The target was a DUF3800 domain-containing protein.

Target sequence: MDTAQKPSNTAGLVAYGDESFHEDQESGFYVLATVVFDNHNIEDEARDCFRAMRGPRSVAKLHWNEMDRSQQRRVAKRLADFDGLHVVVTGEPVPRRRQERARSQCLKHLIYELHGYGVRHLILEAREEELNHADSRTTAGVRQSDLPKGSQLRIDHVHGANEPLLWAADVVAGSCRAAREGKPEPRSVLAERIYEIPLDTEC

Starting binder sequence: MTAEEIKTNAEASKAILEENRDSKVFAIFRPFLQGNLQFIDENVDSDDPGLRRTAANKMEIVLLNLSYLLAAEAAQ

Structure prediction before any mutation:
Amino acid sequence: MDTAQKPSNTAGLVAYGDESFHEDQESGFYVLATVVFDNHNIEDEARDCFRAMRGPRSVAKLHWNEMDRSQQRRVAKRLADFDGLHVVVTGEPVPRRRQERARSQCLKHLIYELHGYGVRHLILEAREEELNHADSRTTAGVRQSDLPKGSQLRIDHVHGANEPLLWAADVVAGSCRAAREGKPEPRSVLAERIYEIPLDTEC
Amino acid sequence: MTAEEIKTNAEASKAILEENRDSKVFAIFRPFLQGNLQFIDENVDSDDPGLRRTAANKMEIVLLNLSYLLAAEAAQ
């Protein structure tokens, strides 16, 4: 079967990821979003762009939830200008107290898809140490059970203020969440860049 | 989604991809969607329930992404 993801000329693409979720017995969901730019030069250009959009009022980083709708659309439109693919897993259901189980399921499937695309390094925003270790265990399990022997996919966690591409991932996650909540315009601006994977979390 | 619904949606999806074969909006994701459709064709009637479930999941992926791509194409 040809499940070939679009092969990259540069082995070892890097994905930068962030999440957005809502725990609810009936309408809960988990969005795990990544940005992947076509090469390091584009990554650097995107970093500079996101630093500039943060501006002097921004203390540490851009936050989707702190933007008004006009800003959200503008930032999404700017992101769409950069060559790349953004891979998103959106999982449901997510009942109360199930966010970490939902994340694990979303991350498992995300890693599988990212590896097929040519990603070999996944960078997530750091959480508490125990939670970062949980992400690392999920990744190791996927490498062992679902990827070809000898597959090389590394996960690392960095503080969000230190990596502007995590702010880009926040924009993607936020746009996908907003679309689910009936506000699809920023997501629509990114439609040709976002490959979205709906997932049953089995929660 | 029943196997018959999956087959109907898969054929409609293939038609959409063919109609839009030259669209830049579809360009990045066309191979991903085509690969999913091939898996669906091969597995929607499989005796293995895991393969049937995977085919159904892939049909959901195709439908979701096509809906966004079509809306983006129409807005051009």

All structures and changes in binding described here were computed, not measured.

The first mutant combined I61N and Y68D in the binder's third helix, where Ile61 had rested against the target's Tyr195, Ile197 and Pro198, and Tyr68 against its Arg187. It was predicted to bind far worse than the start, which remained the running best. No reliable bound arrangement emerged. Both mutations replaced a packing surface with a short polar group, so either could have been responsible.

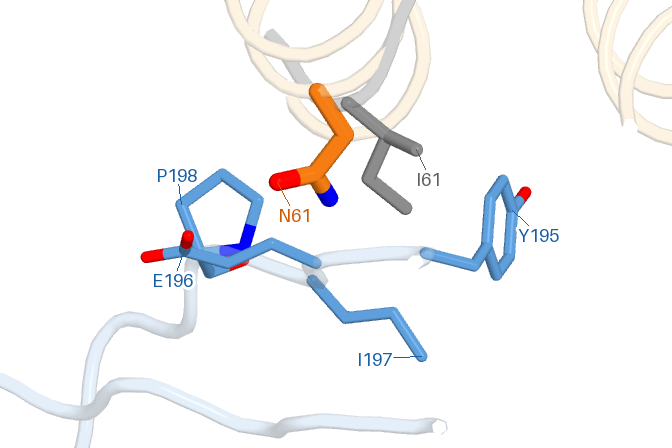
I61N overlaid on the starting pose, with the old side chain in gray, the new one in orange and target residues Tyr195 to Pro198 in blue. Throughout, dashed lines are the polar contacts of just the one model drawn; only those that persist from model to model count as bonds in the text.

The next mutant paired F32L with L69Y. Phe32, in the binder's second helix, had contacted the target's Gln5, Leu85, Tyr117 and Tyr195, while Leu69, in the third, only grazed the target's Ala191. The pair was predicted to be harmful. The binder's placement was uncertain, and the effect of shrinking one side chain could not be separated from that of enlarging the other.

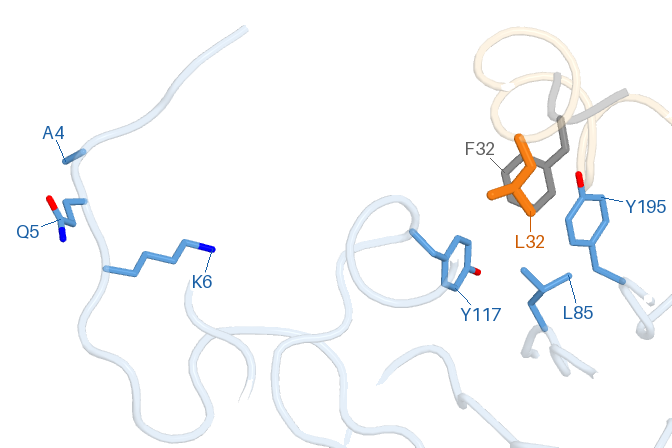
F32L among the target's Gln5, Leu85, Tyr117 and Tyr195.

F39I and Y68E were then made together. The binder's Phe39, in the second helix, had no consistent contact with the target, whereas Tyr68 lay against the target's Arg187. This mutant was predicted to bind far worse and could not be placed with confidence. A glutamate can pair with arginine but lacks tyrosine's flat ring, which may have mattered, although F39I could also have disturbed the binder's own packing.

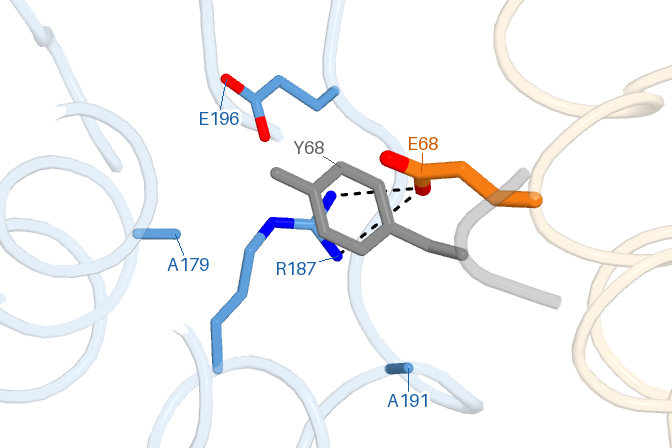
Y68E with the target's Ala179, Arg187, Ala191 and Glu196.

F32I alone removed the binder ring that had touched the target's Gln5, Leu85, Tyr117 and Tyr195. The mutant was predicted to bind worse than the start. With no dependable model of the complex, it could only be inferred that the smaller isoleucine covered this patch less well in the starting design.

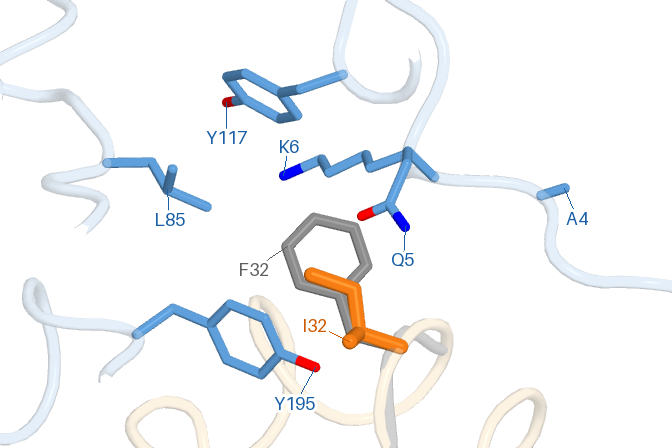
F32I overlaid on the starting pose, near the target's Gln5, Leu85, Tyr117 and Tyr195.

Another mutant replaced the same ring with a flexible methionine, F32M, and added Y68E opposite the target's Arg187. Together they were predicted to be very harmful, and the binder again found no clear placement. Every mutant with an acidic residue at position 68 had now fared badly, which suggested a role for the tyrosine, though each carried a second mutation.

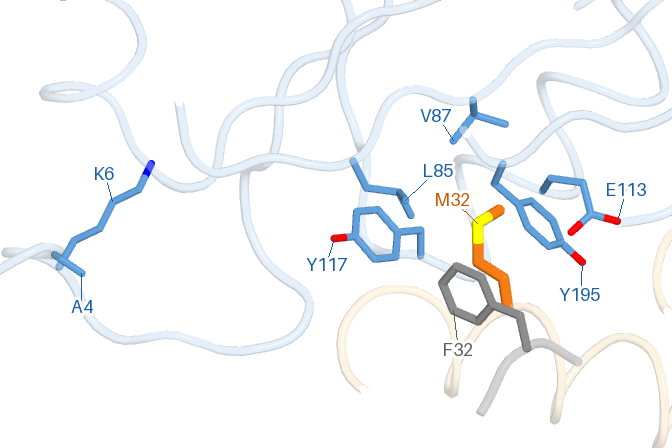
F32M with the target's Leu85, Val87, Glu113, Tyr117 and Tyr195.

F32I was next combined with I61T, altering two binder residues that both touched the target's Tyr195, with Ile61 also reaching Ile197 and Pro198. This mutant was predicted to bind far better and became the running best, so both mutations were carried forward. Ile32 now lay against the target's Tyr195, and Thr61 against Tyr195 and Ile197. Since F32I alone had been unfavorable, I61T made the difference, at least alongside Ile32. Threonine is branched like isoleucine but smaller and more polar, and may have let the helix settle more comfortably on this target strand.

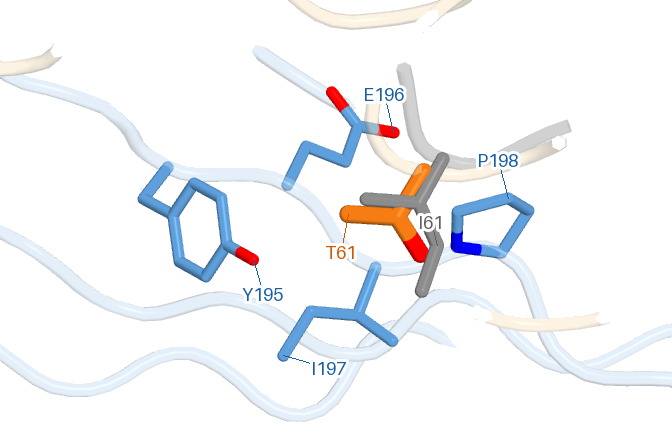
I61T beside target residues Tyr195 to Pro198.

On this background, L69N changed a binder leucine that only brushed the target's Ala191 and Glu192. The mutation was predicted to be harmful and was dropped. Asn69 kept just a faint contact with Ala191. Elsewhere, the binder's Tyr68 reached the target's Ala179, while its Val25 lost the target's Glu192. Leucine may have helped to seat this edge of the interface, and it also favors a helix more than asparagine does.

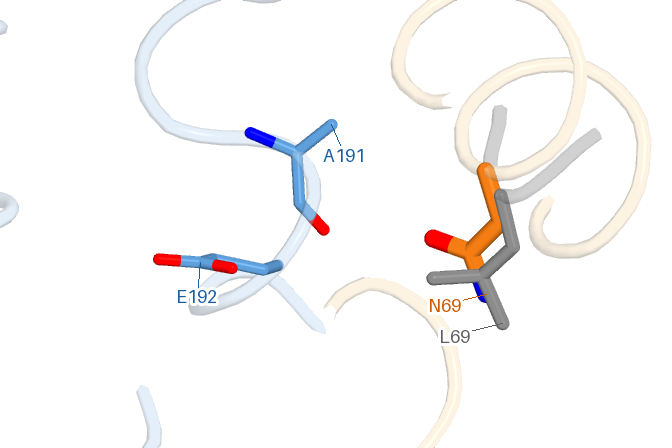
L69N next to the target's Ala191 and Glu192.

N65F altered the binder's third helix, where Asn65 leaned on the target's Tyr195 and made a hydrogen bond to the backbone of its Glu196. The mutant was predicted to bind far worse than the running best. No trustworthy pose was found, but a phenylalanine side chain cannot make that hydrogen bond, and its bulk may have crowded the strand.

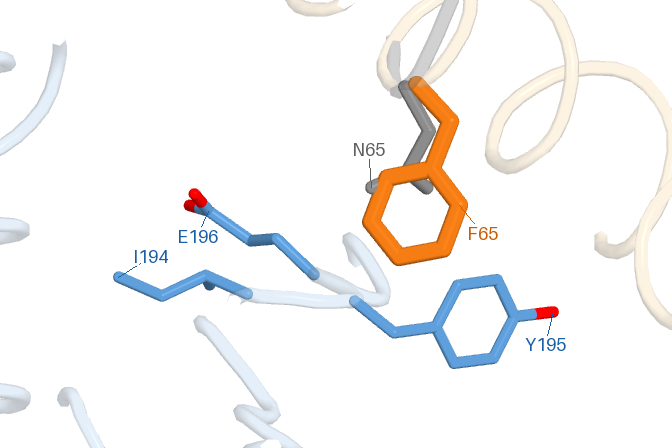
N65F overlaid on the earlier design's pose, with the target's Ile194, Tyr195 and Glu196.

N65L replaced the same hydrogen-bonding asparagine with a nonpolar residue much closer to it in size. This too was predicted to be very harmful, and the complex was again poorly defined. Bulk alone therefore seemed an unlikely explanation. Covering a polar backbone group without giving it a partner is generally costly.

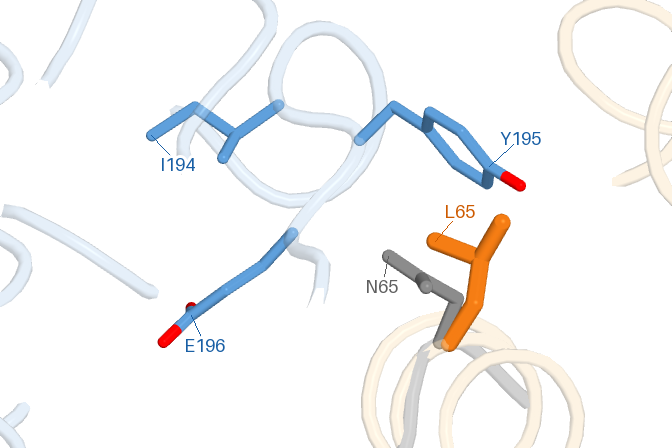
N65L overlaid on the earlier design's pose, beside target residues Ile194 to Glu196.

T61S removed a methyl group from the binder threonine that sat against the target's Tyr195 and Ile197. The mutant was predicted to bind worse, so Thr61 stayed. Ser61 traded that packing for hydrogen bonds to Tyr195 and the Glu196 backbone. The binder also gained a salt bridge from Lys58 to the target's Glu113, and contacts from Ile32 and Asn65 to the target's Leu85 and Glu196, respectively. Threonine's fit was apparently worth more than these additions, perhaps because polar groups must give up water in order to pair.

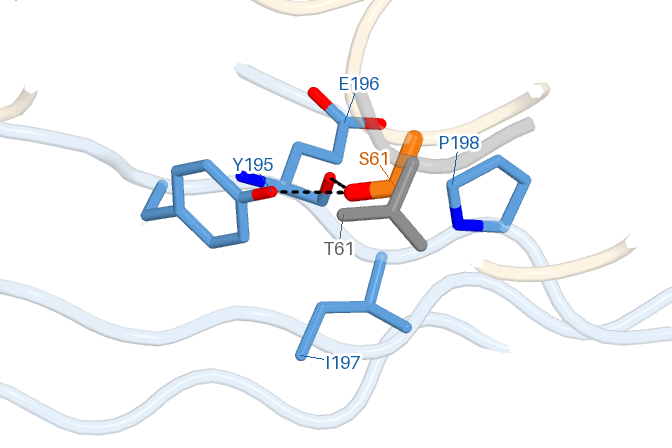
T61S with the target's Tyr195, Glu196, Ile197 and Pro198.

In L64Y, a tyrosine took the place of a third-helix leucine that touched the target's Glu196 and Pro198. The mutation was predicted to be helpful and joined the running best. Tyr64 kept both contacts and added a hydrogen bond to Glu196, while the binder's Glu60 came against Pro198 and its Phe29 lost the target's Arg193. Tyrosine probably suited this mixed surface by offering a ring to the proline and a hydroxyl to the glutamate.

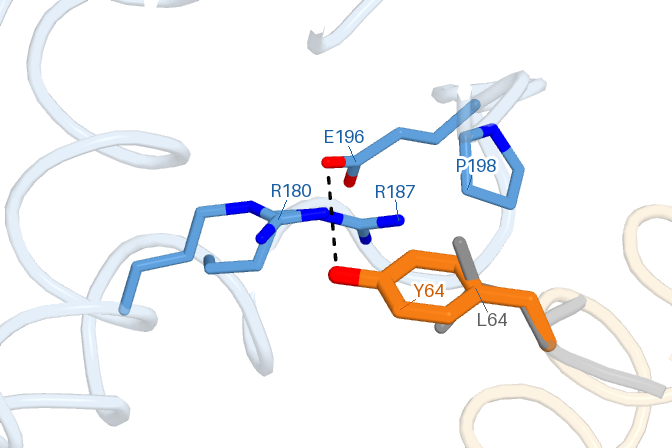
L64Y among the target's Arg180, Arg187, Glu196 and Pro198.

N65Y returned to the binder asparagine that contacted the target's Tyr195 and the backbone of Glu196. The mutant was predicted to bind far worse. Tyr65 still touched Tyr195 and made hydrogen bonds to the backbone of both Ile194 and Glu196, but the binder shifted. Its Ile32 gained the target's Leu85 and Tyr117, and its Leu33 gained Tyr195. Meanwhile, its Tyr64 lost the bond to Glu196, and its Val25 and Glu60 lost their contacts with Glu192 and Pro198. Taken with N65F and N65L, this suggested that the position needed a side chain both polar and compact.

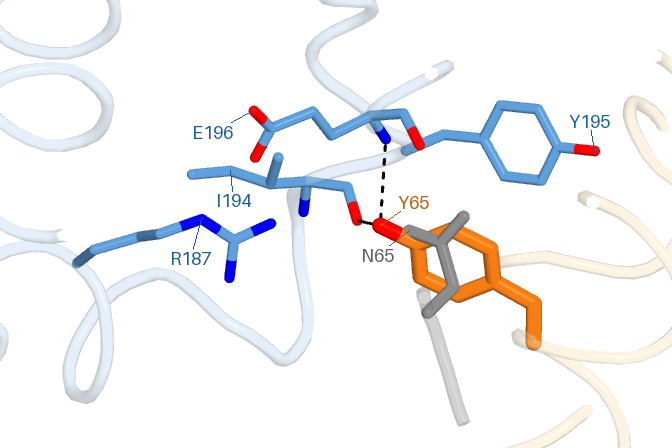
N65Y with the target's Arg187, Ile194, Tyr195 and Glu196.

N36H and K58T came as a pair. Asn36, in the binder's second helix, had made a hydrogen bond to the target's Tyr195, and Lys58, in the third, had only just reached the target's Glu113. The combination was predicted to be very harmful. His36 pressed against Tyr195 and bonded to both it and Glu113, while Thr58 made no lasting contact. The binder's Phe29 and Leu33 gained the target's Arg193 and Tyr195, respectively, and its Glu60 lost Pro198. These contacts did not explain so large a decline, and neither mutation could be singled out.

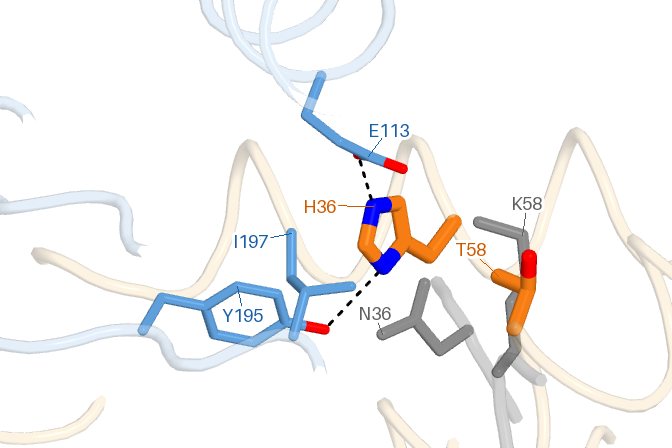
N36H and K58T near the target's Glu113, Tyr195 and Ile197.

F29L changed a second-helix residue whose ring spanned the target's Leu85, Glu192, Ile194 and Tyr195. The mutant was predicted to bind better and became the running best. Leu29 touched only Ile194 and Tyr195, but the binder's Ile28 now met the target's Arg193 and its Ile32 met Leu85, although its Tyr68 lost Ala191. The smaller hydrophobic side chain may have allowed its neighbors to approach the target.

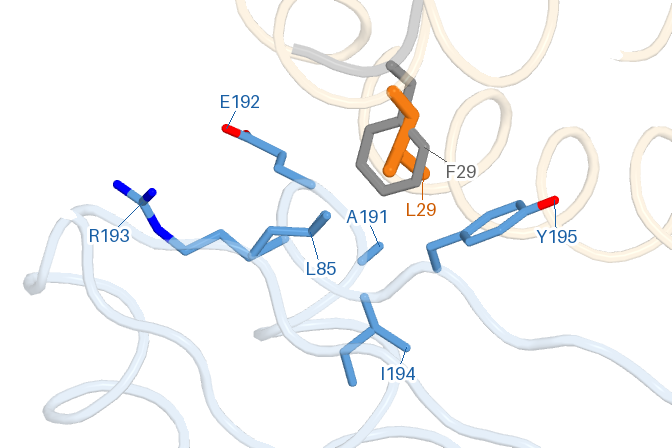
F29L with the target's Leu85 and residues Ala191 to Tyr195.

L29E then put a charge where that leucine lay against the target's Ile194 and Tyr195. The mutation was predicted to be very harmful, and Leu29 was retained. Glu29 kept only the contact with Tyr195. A carboxylate was probably costly to bury at a site that had accommodated the nonpolar phenylalanine and leucine.

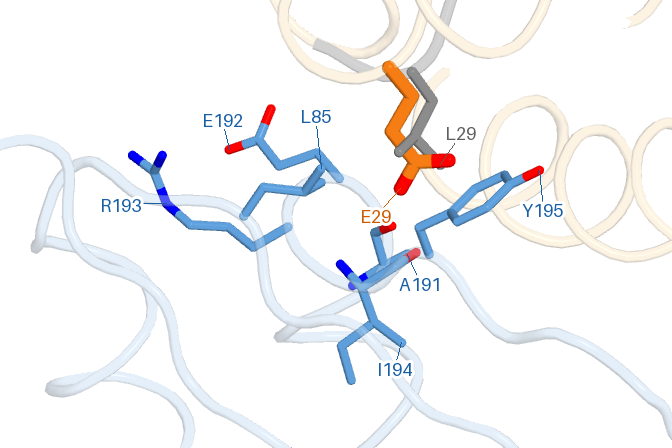
L29E beside the target's Leu85, Glu192, Ile194 and Tyr195.

L69F enlarged the binder's Leu69, which by now rested on the target's Glu192. The mutant was predicted to bind far worse. Phe69 touched both Ala191 and Glu192, so the contacts gave no clear reason. A rigid ring may have fitted this edge less easily than leucine did.

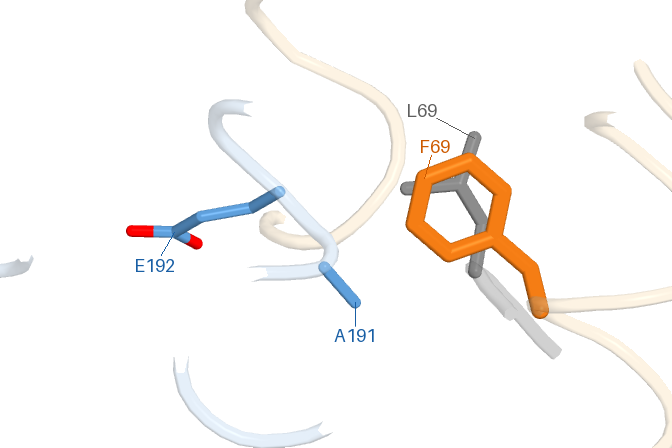
L69F next to the target's Ala191 and Glu192.

The best design overall carried F29L, F32I, I61T and L64Y. It was predicted to bind far better than the start, with a confidently modelled interface.

Final binder sequence: MTAEEIKTNAEASKAILEENRDSKVFAILRPILQGNLQFIDENVDSDDPGLRRTAANKMETVLYNLSYLLAAEAAQ

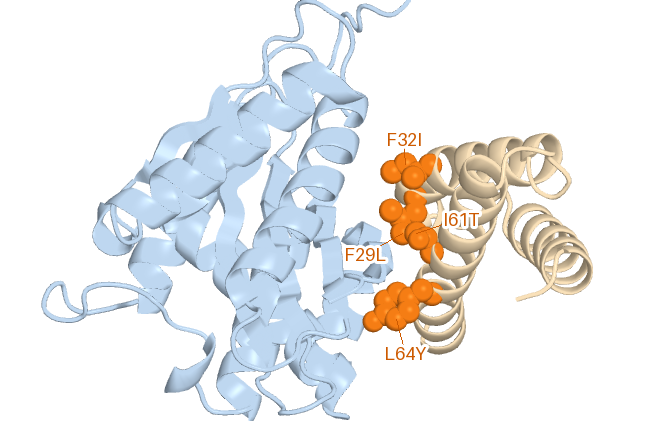
The whole final complex, with the target in pale blue, the binder in pale orange and the side chains that differ from the start as orange spheres.

The predictions favored a binder whose second and third helices fitted closely against the target strand from Ile194 to Pro198, with Tyr195 at the center. On the binder's second helix, they favored medium-sized hydrophobic residues: leucine at 29 against the target's Ile194 and Tyr195, and isoleucine at 32 against Leu85 and Tyr195, provided that Thr61 accompanied it. Nearby, the binder's Ile28 covered the target's Arg193, and its Asn36 made a hydrogen bond to Tyr195.

On the third helix, they favored a small, branched threonine at 61, a tyrosine at 64 for the target's Glu196 and Pro198, and a compact asparagine at 65 for the Glu196 backbone. They also favored leucine at 69 against the target's Glu192 and, on evidence from double mutants only, tyrosine over an acidic residue at 68 against its Arg187. The choices to avoid were glutamate at 29, serine at 61, nonpolar or aromatic residues at 65, asparagine or phenylalanine at 69, and the pairing of N36H with K58T. Added contacts alone did not ensure better predicted binding, which seemed to depend more on matching each side chain's size and polarity to its site.